# Designing a minibinder against a Motilimonas YqcC family protein

A phenylalanine on one of the target's loops, next to a proline, is the landmark of this site. The target is a YqcC family protein from Motilimonas, possibly a single domain of it, and the binder is a 70-residue miniprotein. All structures and outcomes described here come from computation, with no experiment behind them.

Target sequence: MSQALSLLTLLAQLKQSMQQAQLWQADIPSDEALSSQAPFCVDTLTFAQWLQFVFHPKLSLMAEQQMPLPSKIEVLPMAEEAFKAEAKPTADVIRIIAKIDTLLTQGAQS

Starting binder: MSPLEEAVETFRFLAYNFGDGDPERLEEYLREVRDYLLFERRGRSYEYRGNRRLARWFRAFFEREERRRR

Predicted structure:
């Protein structure tokens, strides 16, 4: 299975796990919030919103368009820290993020 | 490369790949977070005026890199 196809599978699982945890929202943040100039929209978005509206769509597009995928991605430490205060169950979301990190890091080693 | 330098590079790479922010502002955020953690590690005070969530996220990368030390 190609790295791109594997990534798309994991991204679908990321969305599903976020939906099951009620972290995948129906409302779209304002254009202003999405246009934040701070890293990760840290001043305007929650981490879950960043995953749903920035991370997931950008990786999906890269994989679908066969663009070079990011190498040496490590989102897991940020996700673990960001979800410490989250009352909703995040274990499955974090597990899928770890798999994405592994997939992209292994591809970078070639 | 030191754990701090590795954490900066990982954070920069993520922010550049997934952000539409001004690169100059991104580097300013990274410099402030790096300097804060550098002084804190040395037991020195630093008046950090940046986003506290960002600093906590960056610290998570730094601690991860420290755990990887050989």
């Amino acid at each position: 299975m190609s790295q791109a196809l594997s990534l798309l599978t994991l991204l679908a699982q990321l969305k599903q796990s976020m939906q099951q945890a009620q972290l995948w929202q129906a409302d779209i943040p304002s254009d202003e919030a999405l246009s934040s100039q701070a890293p990760f929209c840290v001043d305007t978005l929650t981490f879950a919103q960043w995953l749903q509206f920035v991370f997931h769509p950008k990786l999906s597009l890269m994989a679908e368009q066969q663009m070079p995928l990011p190498s040496k991605i490590e989102v897991l430490p940020m996700a673990e820290e960001a979800f410490k205060a989250e009352a909703k169950p995040t274990a499955d979301v974090i597990r899928i993020i770890a798999k994405i990190d592994t997939l992209l890091t292994q591809g970078a080693q070639s | 490369m030191s754990p701090l330098e590795e954490a900066v590079e990982t954070f920069r790479f993520l922010a550049y790949n997934f952000g539409d922010g001004d690169p100059e502002r991104l580097e300013e955020y990274l410099r402030e977070v790096r300097d804060y953690l550098l002084f804190e590690r040395r037991g020195r005070s630093y008046e950090y005026r940046g986003n506290r969530r960002l600093a906590r996220w960056f610290r998570a990368f730094f601690e991860r890199e420290e755990r990887r030390r050989r």

That landmark is the target's Phe40. In the starting model it is surrounded by Phe11, Leu14 and Ala15 from the binder's first helix and by Leu54 and Trp57 from its third. The binder's Phe13 and Phe18 lie against a neighboring, mostly nonpolar surface, while its third helix runs past the target's Glu74 and Glu81.

Each variant is built on the best design so far, called the template, and compared with it. Mutations always refer to the binder.

## p.Leu14Trp/p.Phe18Val/p.Arg56Lys

The p.Leu14Trp/p.Phe18Val/p.Arg56Lys variant is predicted to engage the target far less strongly than the template does. It cannot be placed reliably, so only the old contacts offer clues. Leu14 rests on the target's Phe40 and Ile73, Phe18 sits among Trp50, Phe55, Lys58, Leu59 and Ile73, and Arg56 forms a salt bridge with Glu81. Tryptophan may crowd the first spot and valine underfill the second, but their effects cannot be separated here.

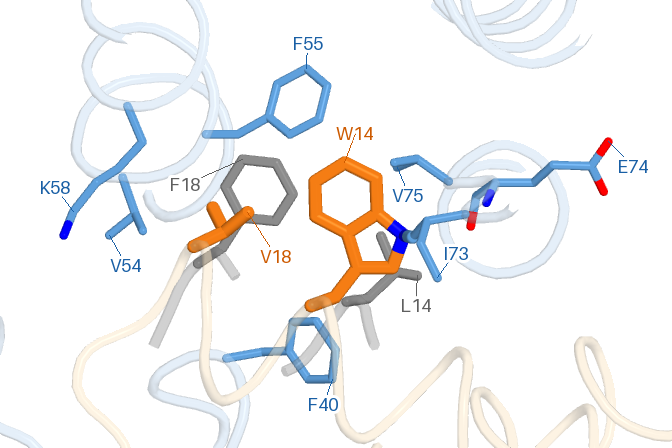
Close-up of p.Leu14Trp/p.Phe18Val near the target's Phe40, Phe55 and Ile73, with old side chains gray, new ones orange and target residues blue. Each close-up shows one of several predicted models, with close polar atoms joined by dashes; the text counts only contacts that most of the models share.

## p.Glu6His

With p.Glu6His, the binder is predicted to be on par with the template. Glu6, in the first helix, only grazes the target's Lys72, and histidine makes similarly faint contact with Glu74. The position seems too peripheral for this swap to matter.

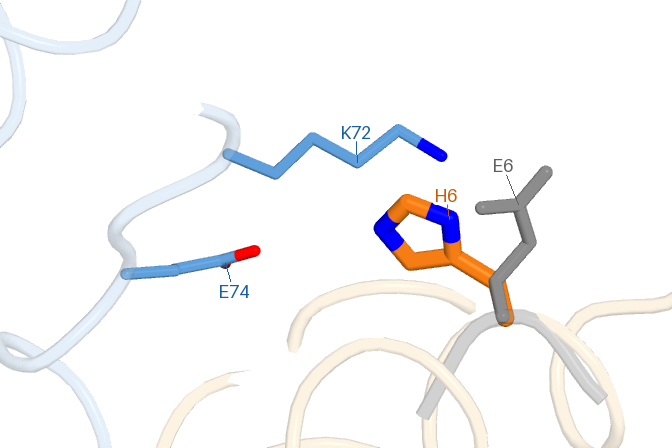
Close-up of p.Glu6His with the target's Lys72 and Glu74.

## p.Asn17Arg/p.Leu26Phe/p.Ala60Leu

Relative to the template, p.Asn17Arg/p.Leu26Phe/p.Ala60Leu makes the predicted interaction much weaker, and no dependable binding mode emerges. In the template, Asn17 brushes the target's Lys58 and Pro70, Leu26 in the second helix meets Pro39, and Ala60 in the third meets Pro77. All three replacements are larger, and arginine brings positive charge toward a lysine, so crowding or repulsion could be responsible.

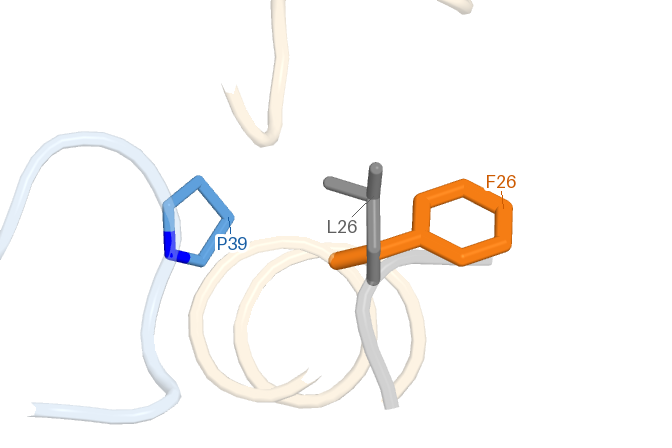
Close-up of p.Leu26Phe beside the target's Pro39, with the variant laid onto the template's pose.

## p.Phe18Val

The interaction made by the p.Phe18Val variant is predicted to lose strength against the template. Phe18 reaches from a binder loop into the pocket around the target's Trp50, Phe55 and Leu59, whereas valine ends up on Pro39 as the whole binder shifts. Some contacts form, including binder Phe11 with target Met78, but others go, including binder Leu54 with target Phe40. A short, branched side chain probably cannot reach far enough to hold the original pose.

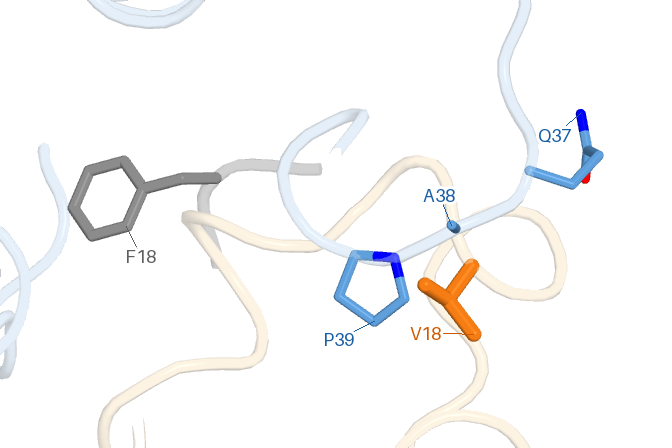
Close-up of p.Phe18Val near the target's Gln37, Ala38 and Pro39, with the old binder laid onto the new pose.

## p.Ala60Leu

The p.Ala60Leu variant is expected to engage the target less strongly than the template does. Alanine fits against the target's Pro77, while leucine leans on Glu81 instead. The binder's Asn17 gains contact with Pro70, but its Trp57 loses Ala82. The extra bulk may disturb how the third helix sits, and a carboxylate is a poor partner for leucine.

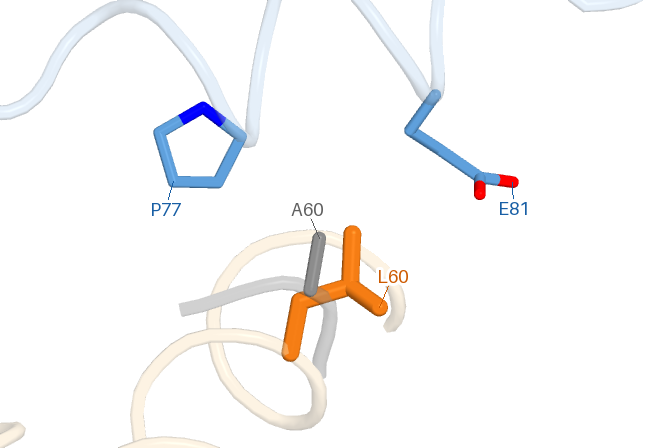
Close-up of p.Ala60Leu with the target's Pro77 and Glu81.

## p.Phe18His

With p.Phe18His, the design is likely a far poorer binder than the template, and its position on the target becomes uncertain. Histidine keeps a ring, but a smaller, polar one that would be costly to bury beside the target's Phe55, Leu59 and Ile73. Together with the valine result, this suggests that the pocket needs both size and hydrophobicity.

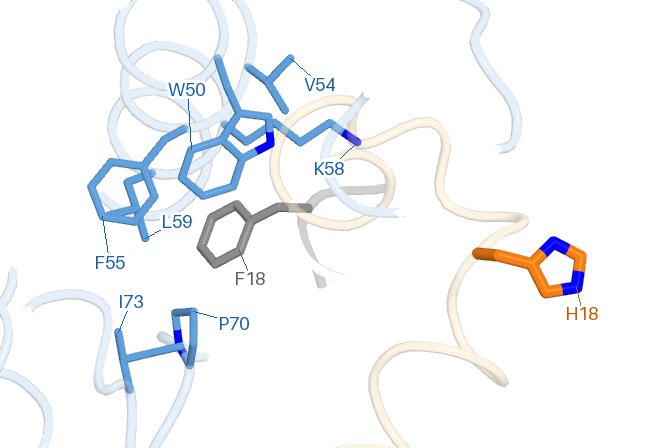
Close-up of p.Phe18His among the target's Trp50, Phe55, Leu59 and Ile73, with the variant laid onto the template's pose.

## p.Phe13Lys

Relative to the template, p.Phe13Lys greatly weakens the modelled interaction, leaving no trustworthy pose. Phe13, in the first helix, covers Pro70, Ser71 and Ile73 on a target loop. Lysine gives up that broad nonpolar face and adds positive charge near the target's Lys72, and either change could explain the result.

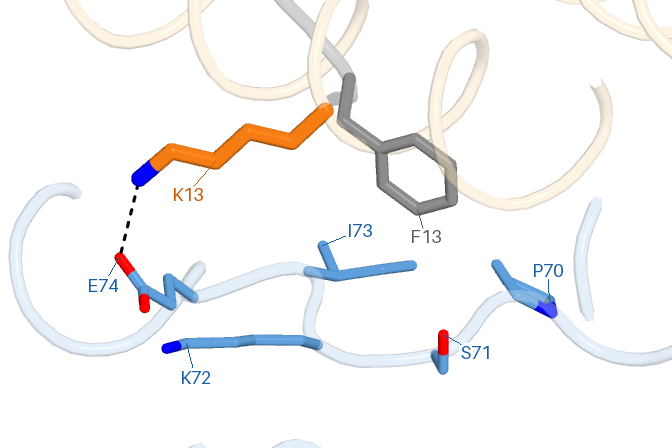
Close-up of p.Phe13Lys with the target's loop from Pro70 to Glu74.

## p.Gly19Ser/p.Leu26Ala/p.Arg53Asp

The predicted interaction of the p.Gly19Ser/p.Leu26Ala/p.Arg53Asp variant loses a great deal of strength, and the binder finds no convincing placement. Arg53, in the third helix, donates hydrogen bonds to the target's backbone at Val42 and Leu45, which the short, negative aspartate cannot do. Alanine also shortens Leu26's reach toward Pro39, and although Gly19 has no steady contact, serine might constrain its loop. Any of these may contribute.

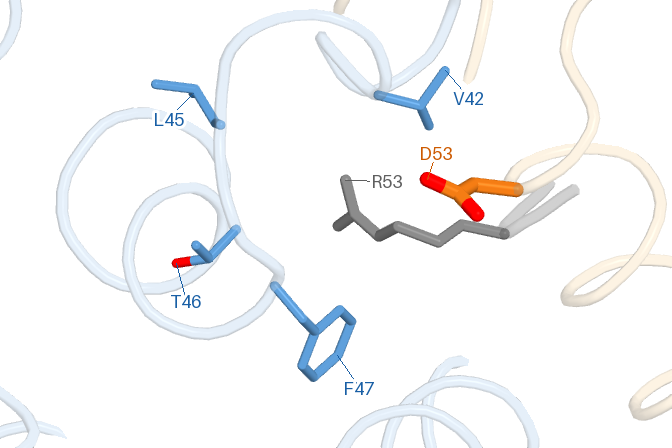
Close-up of p.Arg53Asp with the target's Val42, Leu45, Thr46 and Phe47.

## p.Asn17Glu/p.Arg56Leu/p.Trp57Arg

The p.Asn17Glu/p.Arg56Leu/p.Trp57Arg variant is predicted to engage the target much less strongly than the template does, with no reliable complex to inspect. Trp57 normally fills a hollow lined by the target's Phe40, Val42, Phe47, Met78, Glu81 and Ala82, a mostly nonpolar setting ill suited to arginine. However, the variant also removes Arg56's salt bridge to Glu81 and puts a charge at position 17, so the cause stays open.

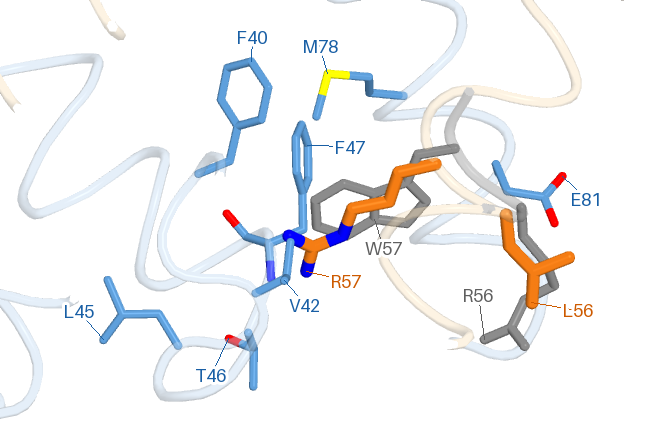
Close-up of p.Arg56Leu/p.Trp57Arg near the target's Phe40, Phe47, Met78 and Glu81.

## p.Gly21Asp/p.Glu47Arg/p.Glu65Lys

With p.Gly21Asp/p.Glu47Arg/p.Glu65Lys, predicted binding is about level with the template. Glu65, in the third helix, lies close to the like charge of the target's Glu74, and lysine turns this into a salt bridge. Neither new loop residue, Asp21 or Arg47, touches the target steadily, and the binder's Arg25 replaces Asp22 as the hydrogen-bond partner of Gln37. An exposed salt bridge may add little, or the other changes may offset it.

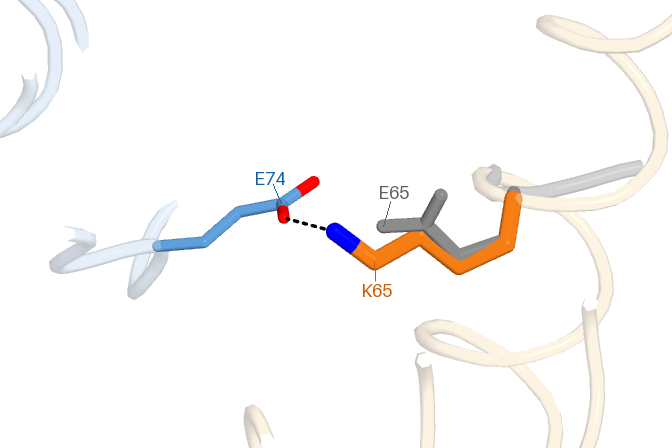
Close-up of p.Glu65Lys with the target's Glu74.

## p.Asp22Ala/p.Tyr29Gln/p.Ala60Gly

Relative to the template, p.Asp22Ala/p.Tyr29Gln/p.Ala60Gly makes the computed interaction weaker. Position 22 loses its backbone hydrogen bond to the target's Gln37. In the second helix, Tyr29 spans Ala38 and Pro39, but glutamine keeps only Pro39. Gly60 scarcely reaches Pro77 and may also loosen its helix. These small losses plausibly add up.

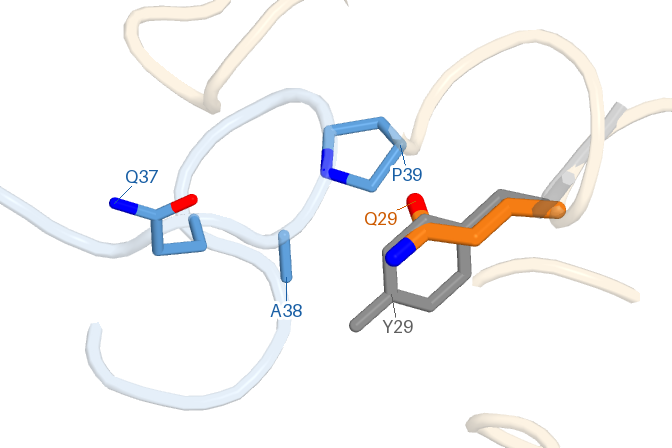
Close-up of p.Tyr29Gln with the target's Gln37, Ala38 and Pro39.

## p.Asp20Asn/p.Gly21Val/p.Leu26Met

The interaction made by the p.Asp20Asn/p.Gly21Val/p.Leu26Met variant is predicted to gain strength, and this design becomes the template. Asp20 has no steady contact, whereas asparagine hydrogen-bonds to the target's backbone at Leu34. Gly21 only skims Gln37, whereas valine rests on Pro39, which Met26 touches just as leucine did.

The binder's Ala15 also reaches Pro39, and the backbone of Phe18 hydrogen-bonds to Trp50. The Asp22 bond to Gln37 and the Arg64 salt bridge to Glu74 are lost. The binder's loop appears better seated, though the credit belongs to the three mutations as a set.

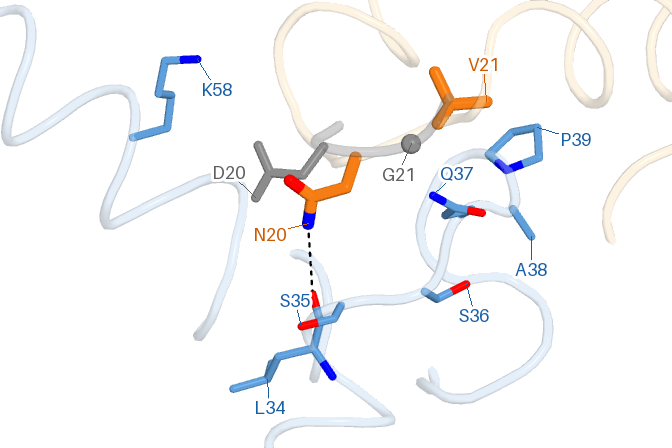
Close-up of p.Asp20Asn/p.Gly21Val with the target's Leu34 to Pro39 and Lys58.

## p.Asn17Asp

The p.Asn17Asp variant is predicted to engage the target less strongly than the new template does. Asn17 now makes a backbone hydrogen bond to the target's Lys58, while aspartate only brushes Lys58 and Pro70 and forms no salt bridge. The binder's Thr10 and Phe61 gain contact with Glu74, but Leu14 loses Ile73 and Leu54 loses Val42. The charge may unsettle the end of the first helix without finding a partner.

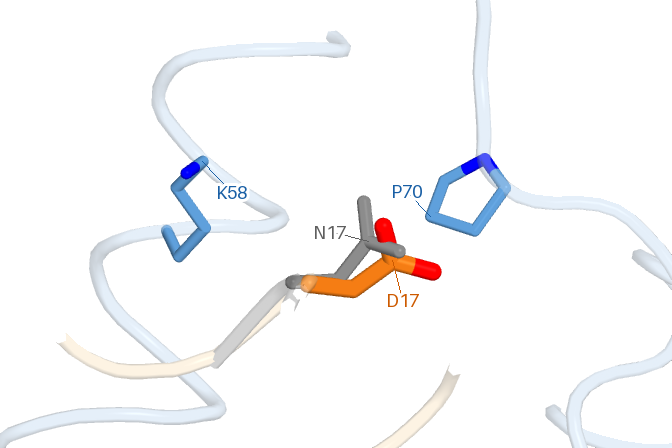
Close-up of p.Asn17Asp with the target's Lys58 and Pro70.

## p.Val21Gly/p.Trp57Tyr/p.Arg59Glu

With p.Val21Gly/p.Trp57Tyr/p.Arg59Glu, the design is likely a much poorer binder than the template and cannot be positioned with confidence. Glycine removes the side chain that meets the target's Pro39. Tyrosine offers the hollow beside Phe40 a smaller ring with a polar tip. Arg59 only just reaches Glu81, but glutamate there could repel it. None of these effects is isolated.

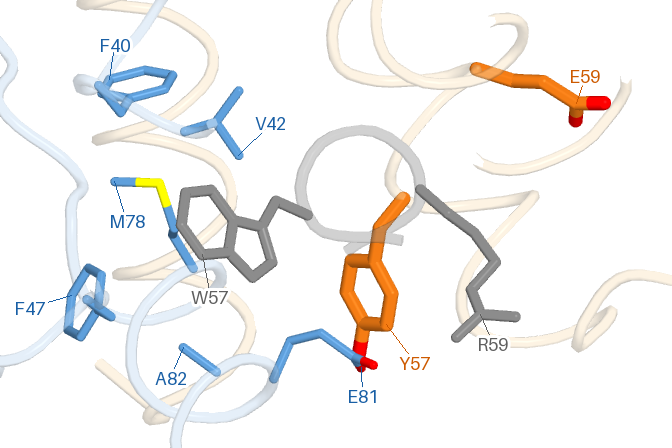
Close-up of p.Trp57Tyr/p.Arg59Glu near the target's Phe40, Met78 and Glu81, with the variant laid onto the template's pose.

## p.Arg64Tyr

Relative to the template, p.Arg64Tyr makes the predicted interaction stronger, and it is carried forward. Arg64, in the third helix, lies on the target's Pro77 but no longer pairs with Glu74. Tyrosine covers both, probably because a flat ring stacks well on proline and along the carbon stem of glutamate. The binder's Asn20 gains contact with Ser35, while Phe13 loses Ile73 and Met26 loses Pro39.

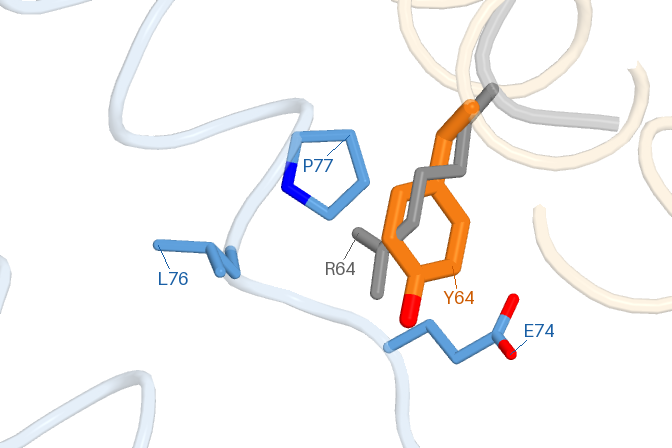
Close-up of p.Arg64Tyr with the target's Glu74, Leu76 and Pro77.

## p.Glu65Phe

The interaction made by the p.Glu65Phe variant is predicted to gain strength over the template, so this mutation is also kept. Phenylalanine lies against the target's Glu74, replacing a like-charge encounter. The binder's Tyr64 now hydrogen-bonds to Glu74 and Arg53 regains its bond to the Leu45 backbone, while a salt bridge between Glu6 and the target's Lys72 is lost. Lysine at position 65 brought no net gain, which hints that packing matters beyond charge relief, although it came with other mutations on an earlier template.

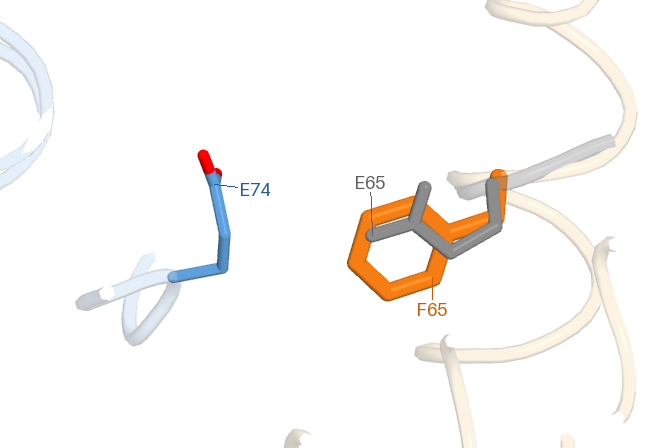
Close-up of p.Glu65Phe with the target's Glu74.

## p.Trp57Met

The p.Trp57Met variant is expected to engage the target less strongly than the template does. Tryptophan spans the hollow from the target's Phe40, Val42 and Phe47 across to Met78, Glu81 and Ala82, but methionine keeps only Met78. Hydrophobicity alone seems insufficient without the broad, rigid ring. The arginine and tyrosine variants fit this reading, though both carry other mutations.

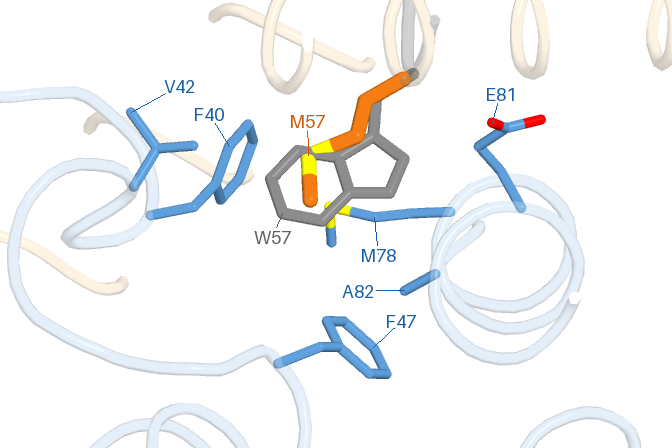
Close-up of p.Trp57Met with the target's Phe40, Val42, Phe47, Met78, Glu81 and Ala82.

## The final design

The best design carries p.Asp20Asn/p.Gly21Val/p.Leu26Met/p.Arg64Tyr/p.Glu65Phe. Its interface is modelled with confidence, and it is predicted to bind far better than the starting design.

Final binder: MSPLEEAVETFRFLAYNFGNVDPERMEEYLREVRDYLLFERRGRSYEYRGNRRLARWFRAFFEYFERRRR

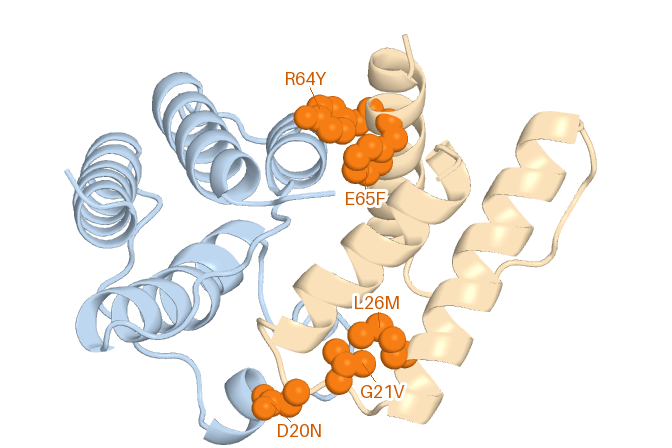
The whole final complex, with the target pale blue, the binder pale orange and the side chains that differ from the start as orange spheres.

## What this target wants from a binder

The predictions favor large aromatic side chains at three binder positions: Phe18 in the pocket by the target's Trp50 and Phe55, Trp57 between Phe40 and Met78, and Phe13 against Pro70. Every single substitution tried at these positions weakens predicted binding.

Around them, the models keep the target's Pro39 and Phe40 enclosed by the binder's Phe11, Leu14, Ala15, Tyr29 and Leu54. They also retain Arg53 against the target's backbone, Arg56 with Glu81 and Arg68 with Glu74, though none of these binder residues is tested alone.

At the edges, the predictions favor aromatic rings at binder positions 64 and 65, covering the target's Glu74 and Pro77. They also favor Asn20, Val21 and Met26 as a set, with the amide bonding to the Leu34 backbone and the valine on Pro39.

They argue against smaller, polar or charged replacements for the aromatic anchors, against bulk in place of Ala60, and against aspartate in place of Asn17. A nearby opposite charge on the target does not by itself promise a gain; the predicted improvements here come with closer packing and hydrogen bonds.